The target, large ribosomal subunit protein uL23 from Latilactobacillus sakei subsp. sakei: MEARDVILRPVVTESSMAAMDDKKYTFDVDVRANKTQVRYAIEEIFGVNVKNVNIMNVRGKLKRQGRYAGYTKKRRKAIVTLTADSKEIKIFED

The starting design, a minibinder of 66 residues: SQRPFFQMMAVLRQGRAVITPGNKAEFNREFLRIWQAAEATDDEAVLRRYLQEFKRLYRRYKRRDQ

In silico complex, binder last:
């Protein structure tokens, strides 16, 4: 599974932005991804050193579509903590 | 479609690294407002326009820190 298939998108909220001060970054990841796959994908994509990965499973939300009700698909989130001497996450310099 | 979101994350990280603590809260609020709008679409062309908005936001607050 390629790194871009493991790491889907960053999660940006007030709490995840505050966590960046502690070198913690939150991502939506593939529901089948494990800690090792997430670590390698983040290090490959961003060129950083990962201290640890915490995985959380997020259940889908209840939605109604006409006369049907159902849940959206489950999501998996990963909180990635970088080592103290790691490069910061960046894709380009401005 | 995920590439623009990673680039937007880079803008957030750079802004938080160079903006004074006094301006971080305002920058974060403006960033989050635009981010929430960007989450409403999967259209790459629209997302790249939001990316330009994030770059403009960063440059605005970077100058204010002088």
């Amino acid at each position: 599974m390629e790194a871009r298939d493991v790491i889907l998108r960053p999660v940006v909220t007030e709490s995840s932005m505050a966590a960046m001060d502690d070198k913690k970054y939150t991502f939506d990841v593939d529901v089948r991804a494990n800690k090792t796959q997430v670590r390698y994908a983040i290090e490959e994509i961003f060129g950083v050193n990962v201290k640890n990965v915490n995985i959380m499973n997020v259940r889908g939300k209840l939605k109604r579509q006409g006369r049907y009700a159902g849940y959206t698909k489950k999501r998996r989130k990963a909180i990635v903590t970088l080592t103290a001497d790691s490069k910061e996450i960046k894709i380009f310099e401005d | 479609s995920q590439r623009p979101f990673f680039q937007m994350m880079a803008v957030l990280r750079q802004g938080r690294a160079v903006i004074t603590p006094g301006n971080k809260a305002e920058f974060n609020r403006e960033f989050l407002r635009i981010w929430q709008a960007a989450e409403a679409t999967d259209d790459e062309a629209v997302l790249r326009r939001y990316l330009q908005e994030f770059k403009r936001l960063y440059r605005r607050y970077k100058r204010r820190d002088q």

The site on the target was largely nonpolar. It took in P10, Y25 and F27 on strands, M17, M20 and F46 on helices, and I7, V12, I89 and I91 on loops, along with the charged R9, D21 and E88. The starting binder met this surface with F5, F6, M9, A10 and L12 from helix 1 and F31, L32 and W35 from helix 2. Its R13, R16 and E39 formed salt bridges with target E88, D21 and R9, respectively. Every structure and binding effect described here was predicted by computation rather than measured.

Each trial was made on the running best, initially the starting design, and a replacement was carried forward only when the variant came out ahead.

Trial 1 combined R3→I/A17→I, and predicted affinity was far lower. Both positions lay in binder helix 1, where R3 had only grazed target R4 and A17 had only grazed target E88. The variant could not be placed on the target with confidence. Such light contacts did not explain so large a loss, and neither replacement could be blamed alone.

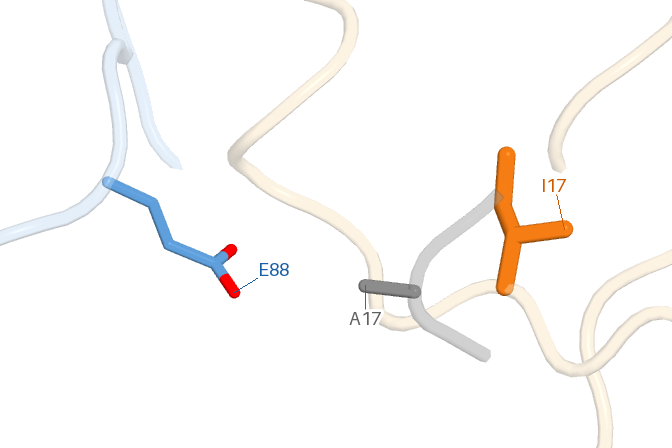
A17→I near target E88, with the variant laid onto the earlier design's pose, the old side chain gray, the new one orange and the target's residues blue. Dashes in these pictures mark polar contacts in a single prediction; the discussion ignores those that don't recur across predictions.

In trial 2, Q2→I was predicted to be tolerated. The glutamine, at the start of binder helix 1, had rested against target L8, and isoleucine did the same. A more hydrophobic partner for that leucine brought no evident benefit, so the starting design remained the running best.

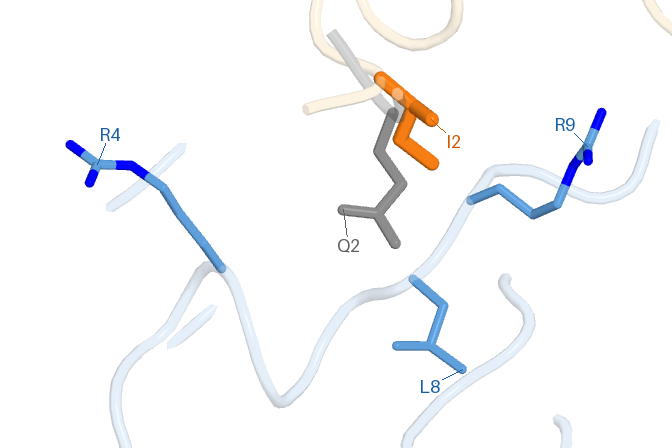
Q2→I with target R4, L8 and R9.

Y58→P, in trial 3, left predicted affinity about the same. Neither tyrosine nor proline kept up a contact with the target from this position in binder helix 3. Proline usually disturbs a helix, but any disturbance here apparently mattered little to the binding face. The replacement was not kept.

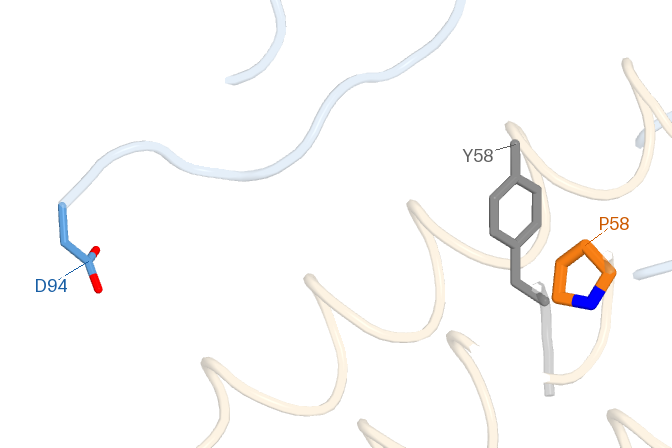
Y58→P with target D94.

Trial 4 made Q7→V, which was predicted to be severely damaging. Binder Q7, in helix 1, had merely brushed target I91, yet with valine there was no reliable model of the complex. Valine branches at its β-carbon and suits a helix less well than glutamine does, but the contacts themselves offered no explanation.

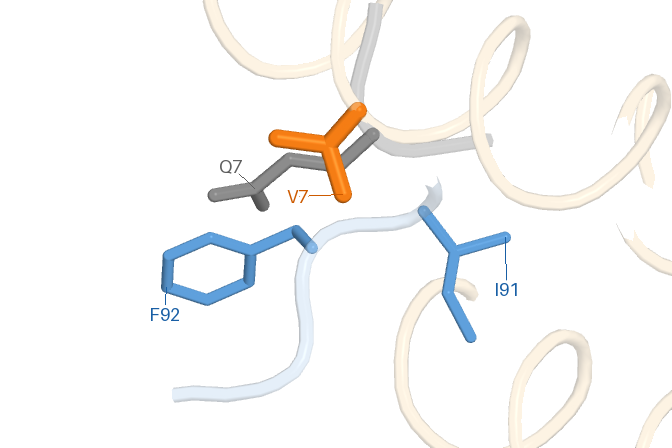
Q7→V with target I91 and F92.

With L32→G/K55→E in trial 5, predicted affinity was much lower. Binder L32 had packed from helix 2 against target V12 and M17, whereas K55, in binder helix 3, had scarcely reached target F92. No dependable bound arrangement emerged. Glycine removes a nonpolar side chain and loosens a helix, which made it a plausible cause, although its effect was not separated from that of the charge reversal.

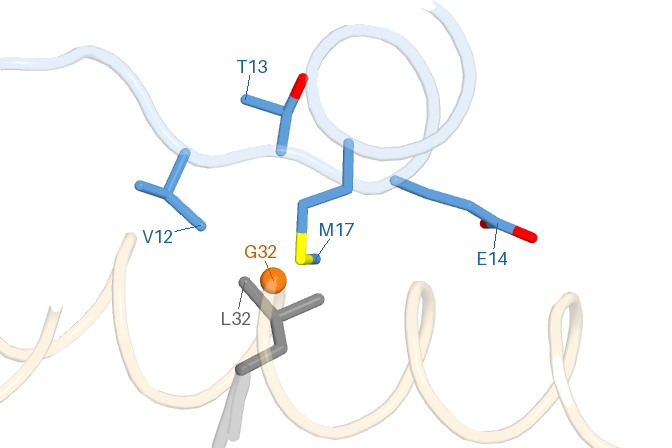
L32→G with target V12, T13, E14 and M17.

Trial 6, W35→V, was predicted to be highly damaging. The tryptophan in binder helix 2 had lain against target P10 and V12, and without it the binder's placement became uncertain. A broad indole ring packs well on proline, and valine was probably too short to cover the same surface.

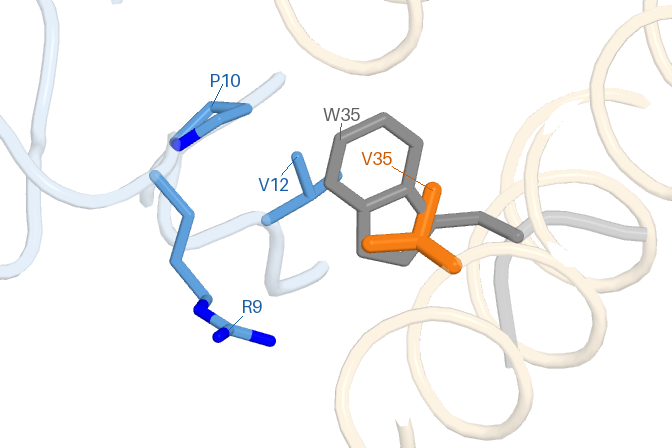
W35→V with target R9, P10 and V12.

Trial 7 paired Q2→R/Q7→I and gave far lower predicted affinity. These glutamines of binder helix 1 had touched target L8 and, faintly, target I91. The variant had no trustworthy pose from which to read new contacts, so the added charge could not be told apart from the added branched side chain as the cause.

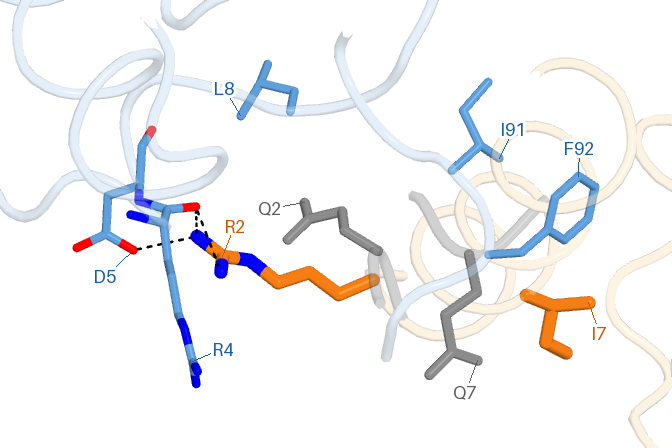
Q2→R/Q7→I with target R4, D5, L8, I91 and F92.

In trial 8, Q7→M was predicted to be very damaging. The slight contact with target I91 gave way to a complex that could not be modelled with confidence. Methionine is unbranched and comfortable in a helix, so β-branching could not be a general explanation for the losses at binder position 7.

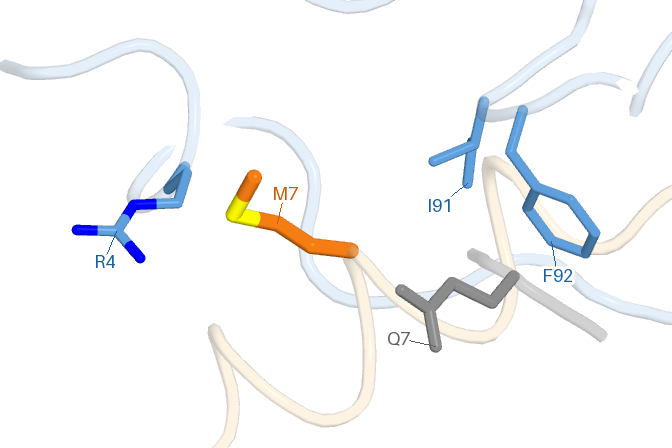
Q7→M with target R4, I91 and F92, the variant laid onto the earlier design's pose.

Trial 9 made T20→S, and predicted affinity was higher. This binder loop residue had no lasting contact with the target before or after losing its methyl group. Elsewhere, binder M9 gained packing on target I89 and lost it on target Y25. The loop may have adjusted how helix 1 sat, though no direct contact accounted for the gain. S20 was carried forward in the new running best.

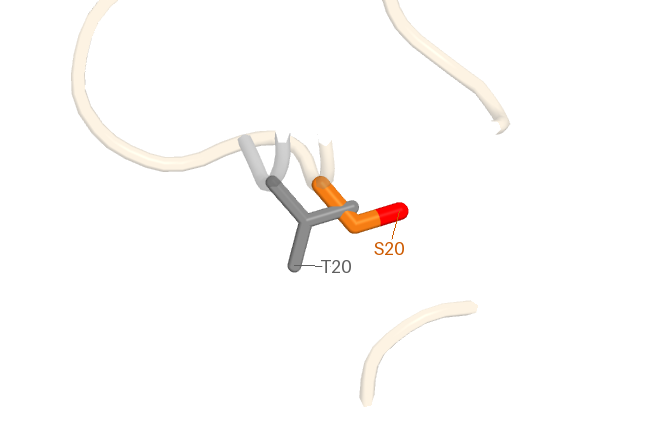
T20→S, with no target residue close enough to be drawn.

V11→R, in trial 10, was predicted to be strongly damaging. The valine in binder helix 1 had made no consistent contact with the target, but the arginine variant found no convincing position on it. Interface contacts did not explain this. A long, charged side chain may have upset the packing of the binder itself.

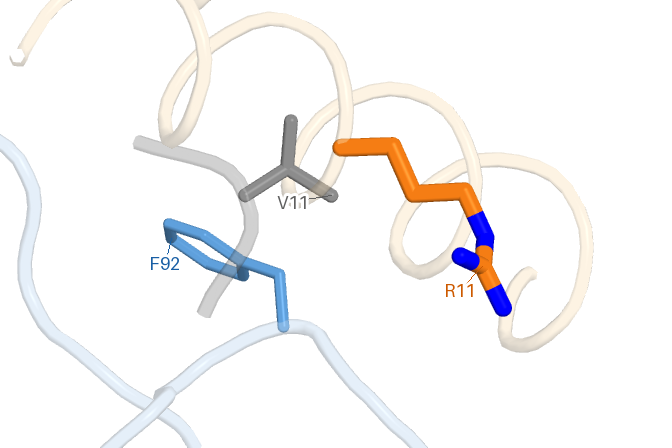
V11→R with target F92.

Trial 11 introduced F6→T, and predicted affinity was lower. From binder helix 1, the phenylalanine had spread over target I7, L8, R9, P10, F27 and F46, while threonine reached only F46. The pose shifted, binder M9 lost target F27 and I89, and binder A10 lost target I91. The large ring therefore seemed both to cover a nonpolar patch and to keep its neighbours seated.

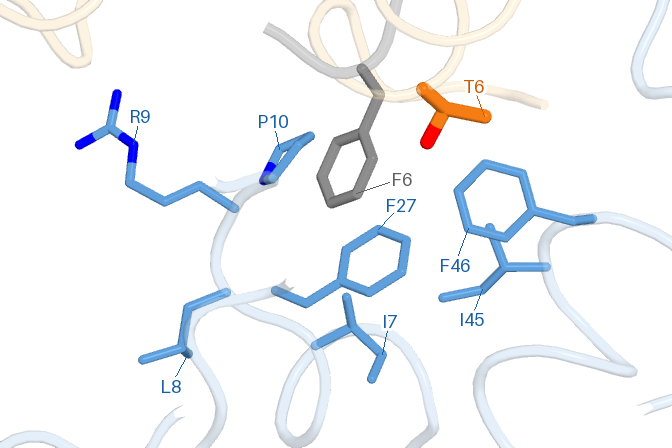
F6→T with target I7, L8, R9, P10, F27, I45 and F46.

After W35→L in trial 12, predicted affinity was far lower. Where the binder's tryptophan had covered target P10 and V12, leucine yielded no reliable complex. Since neither valine nor leucine could stand in, hydrophobicity alone seemed insufficient, and the size or flat shape of the ring probably mattered.

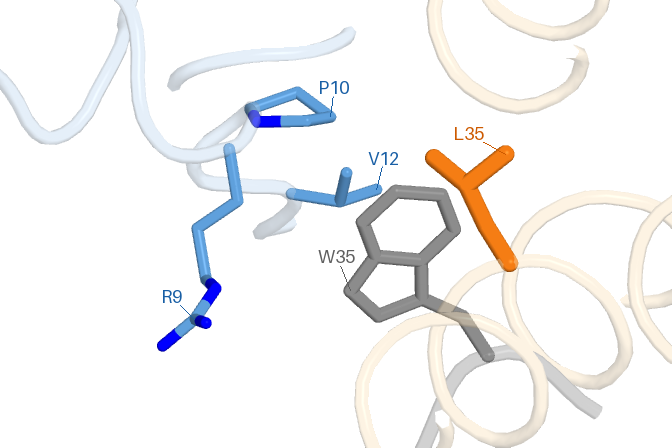
W35→L with target R9, P10 and V12.

Trial 13, Q7→I/M9→W, was predicted to be tolerated. In binder helix 1, W9 kept the methionine's contacts with target P10, F27, F46 and I89 and added Y25, while binder I7 lightly touched target I91 and F92. Binder R13 exchanged its salt bridge to target E88 for a hydrogen bond to target Y25, and binder R13 and R16 both gained packing on target M20. Binder F5, however, came away from target R9 and P10.

Replacing binder Q7 was thus not always costly. The larger W9 may have compensated, or the S20 now present may have helped. The running best stayed as it was.

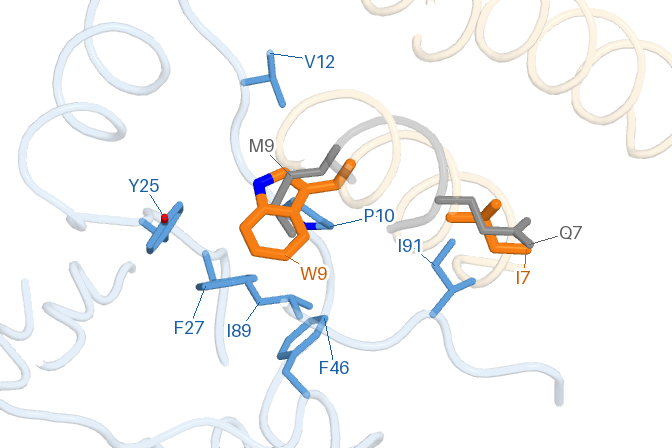
Q7→I/M9→W with target P10, V12, Y25, F27, F46, I89 and I91.

Trial 14, R13→M/N28→K, was predicted to be advantageous. In binder helix 1, R13 had packed on target Y25 and E88, with a salt bridge to E88 and a hydrogen bond to the backbone of target I89. Methionine gave up those polar links and lay against target Y25 and F46. In binder helix 2, K28 kept the asparagine's packing on target M17, adding a hydrogen bond to its backbone and a salt bridge with target D21.

The binder also moved. Its F6 gained target I45 but lost L8 and R9, its A10 reached target F46, its R16 reached target M20, and its F5 left target P10. A flexible nonpolar chain among aromatic rings and a positive charge beside an aspartate were both reasonable sources of the gain, but neither was tested alone. Both entered the running best.

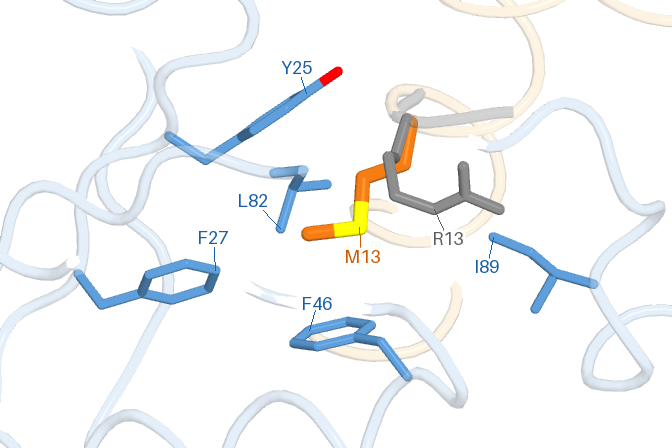
R13→M with target Y25, F27, F46, L82 and I89, the old binder laid onto the new pose.

In trial 15, M9→D gave much lower predicted affinity. The methionine of binder helix 1 had nestled among target P10, Y25, F27 and F46, and aspartate retained only P10. New packing of binder L32 on target M17 did not make up for it. Because tryptophan had been accommodated here in a paired trial, the likely problem was a short, charged group shedding water in a nonpolar hollow.

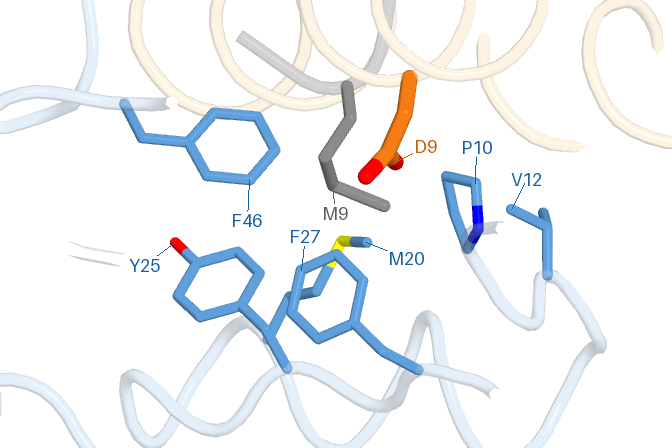
M9→D with target P10, V12, M20, Y25, F27 and F46.

Trial 16 joined A10→L/Y58→V, with predicted affinity essentially unchanged. Position 10 in binder helix 1 still met target F46, and position 58 in helix 3, which by now packed on target F92, still did so. Binder L12 lost its packing on target M17, and binder K28 lost its hydrogen bond to that residue's backbone. The bulkier leucine found no new partner, and the pair was not retained.

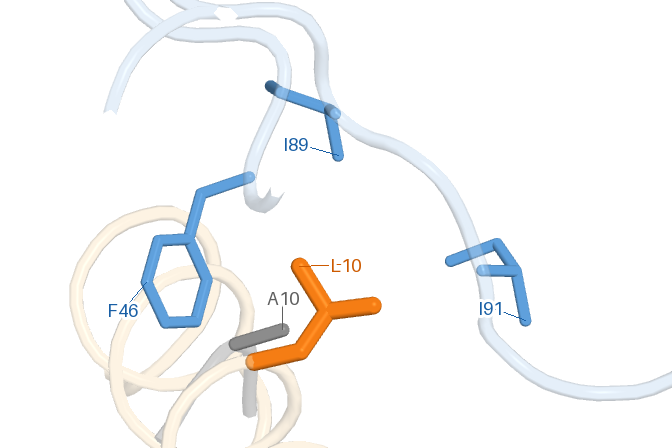
A10→L with target F46, I89 and I91.

R16→V, in trial 17, gave higher predicted affinity. The arginine in binder helix 1 had packed on target M20 and hydrogen-bonded to target Y25, and valine kept only the packing. Binder L12 gained target V12, while binder F6 lost target F46 and binder E39 lost its salt bridge with target R9. A compact nonpolar group may have suited the methionine well enough to outweigh the lost polar bonds. V16 joined the running best.

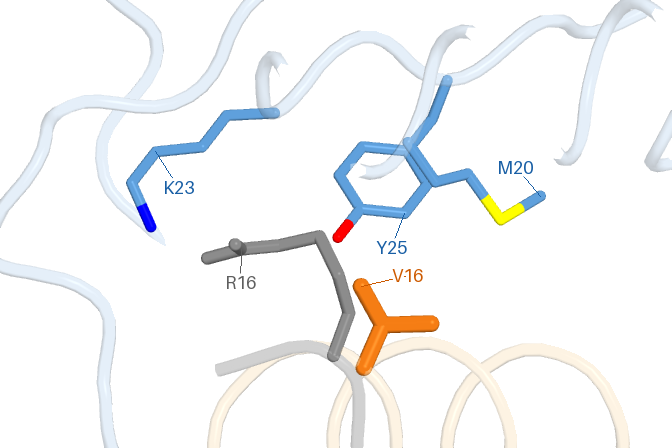
R16→V with target M20, K23 and Y25.

Trial 18 made A17→Q, which was predicted to be tolerated. The alanine of binder helix 1 had rested on target K87, whereas glutamine only skimmed target S86, K87 and I89. This edge of the interface seemed to have room for a longer polar side chain without rewarding it, and alanine stayed.

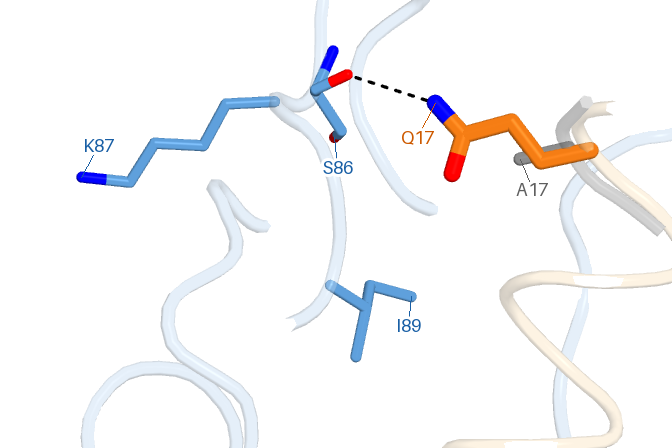
A17→Q with target S86, K87 and I89.

In trial 19, I19→L was predicted to be advantageous. Neither isomer made steady contact with the target from this binder loop. Elsewhere, binder R3 no longer lay near the like-charged target R4, and binder V11 and Y58 lost packing on target I91. Reduced repulsion may have helped, but any link to the loop was indirect. The replacement was kept.

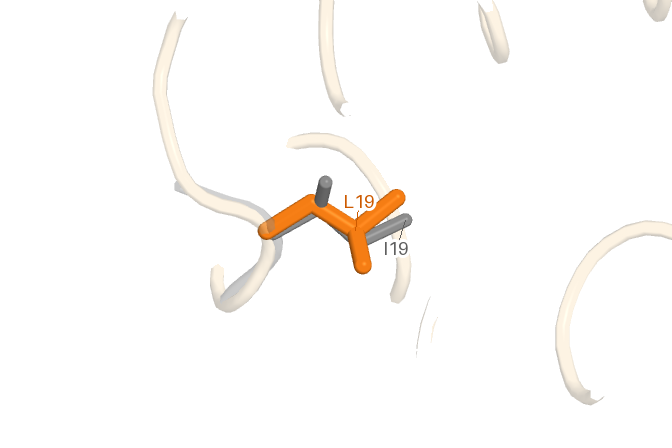
I19→L, with no target residue near enough to be shown.

The best design overall came from trial 19 and carried R13→M/R16→V/I19→L/T20→S/N28→K. Its interface was modelled with confidence, and its predicted affinity was far higher than that of the start.

Its sequence: SQRPFFQMMAVLMQGVAVLSPGNKAEFKREFLRIWQAAEATDDEAVLRRYLQEFKRLYRRYKRRDQ

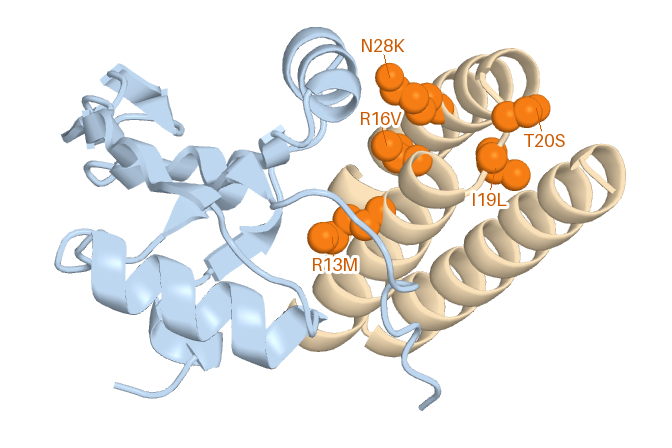
The whole final complex, with the target pale blue, the binder pale orange and the side chains that differ from the start as orange spheres.

For this target, the predictions favored a broad nonpolar face on binder helix 1. That meant a large ring at position 6 against target I7, L8, P10 and I45, and a sizeable hydrophobic side chain at position 9 among target P10, Y25, F27 and F46. Binder L12, M13 and V16 continued the face over target M17, M20 and Y25. On helix 2, they favored tryptophan at position 35 over target P10 and V12, with binder L32 also on V12. Polar links completed the best interface, from binder K24 and K28 to target D21, binder K55 to target E93, and binder Q14 to the backbone of target I89.

The predictions argued against a small polar residue at binder position 6, aspartate at 9, arginine at 11 and smaller aliphatic residues at 35, and they made glutamine the safest choice at 7. They did not require arginine at 13 or 16, where the best design had nonpolar side chains. Away from the contact surface, they favored leucine at 19 and serine at 20 in the binder's loop.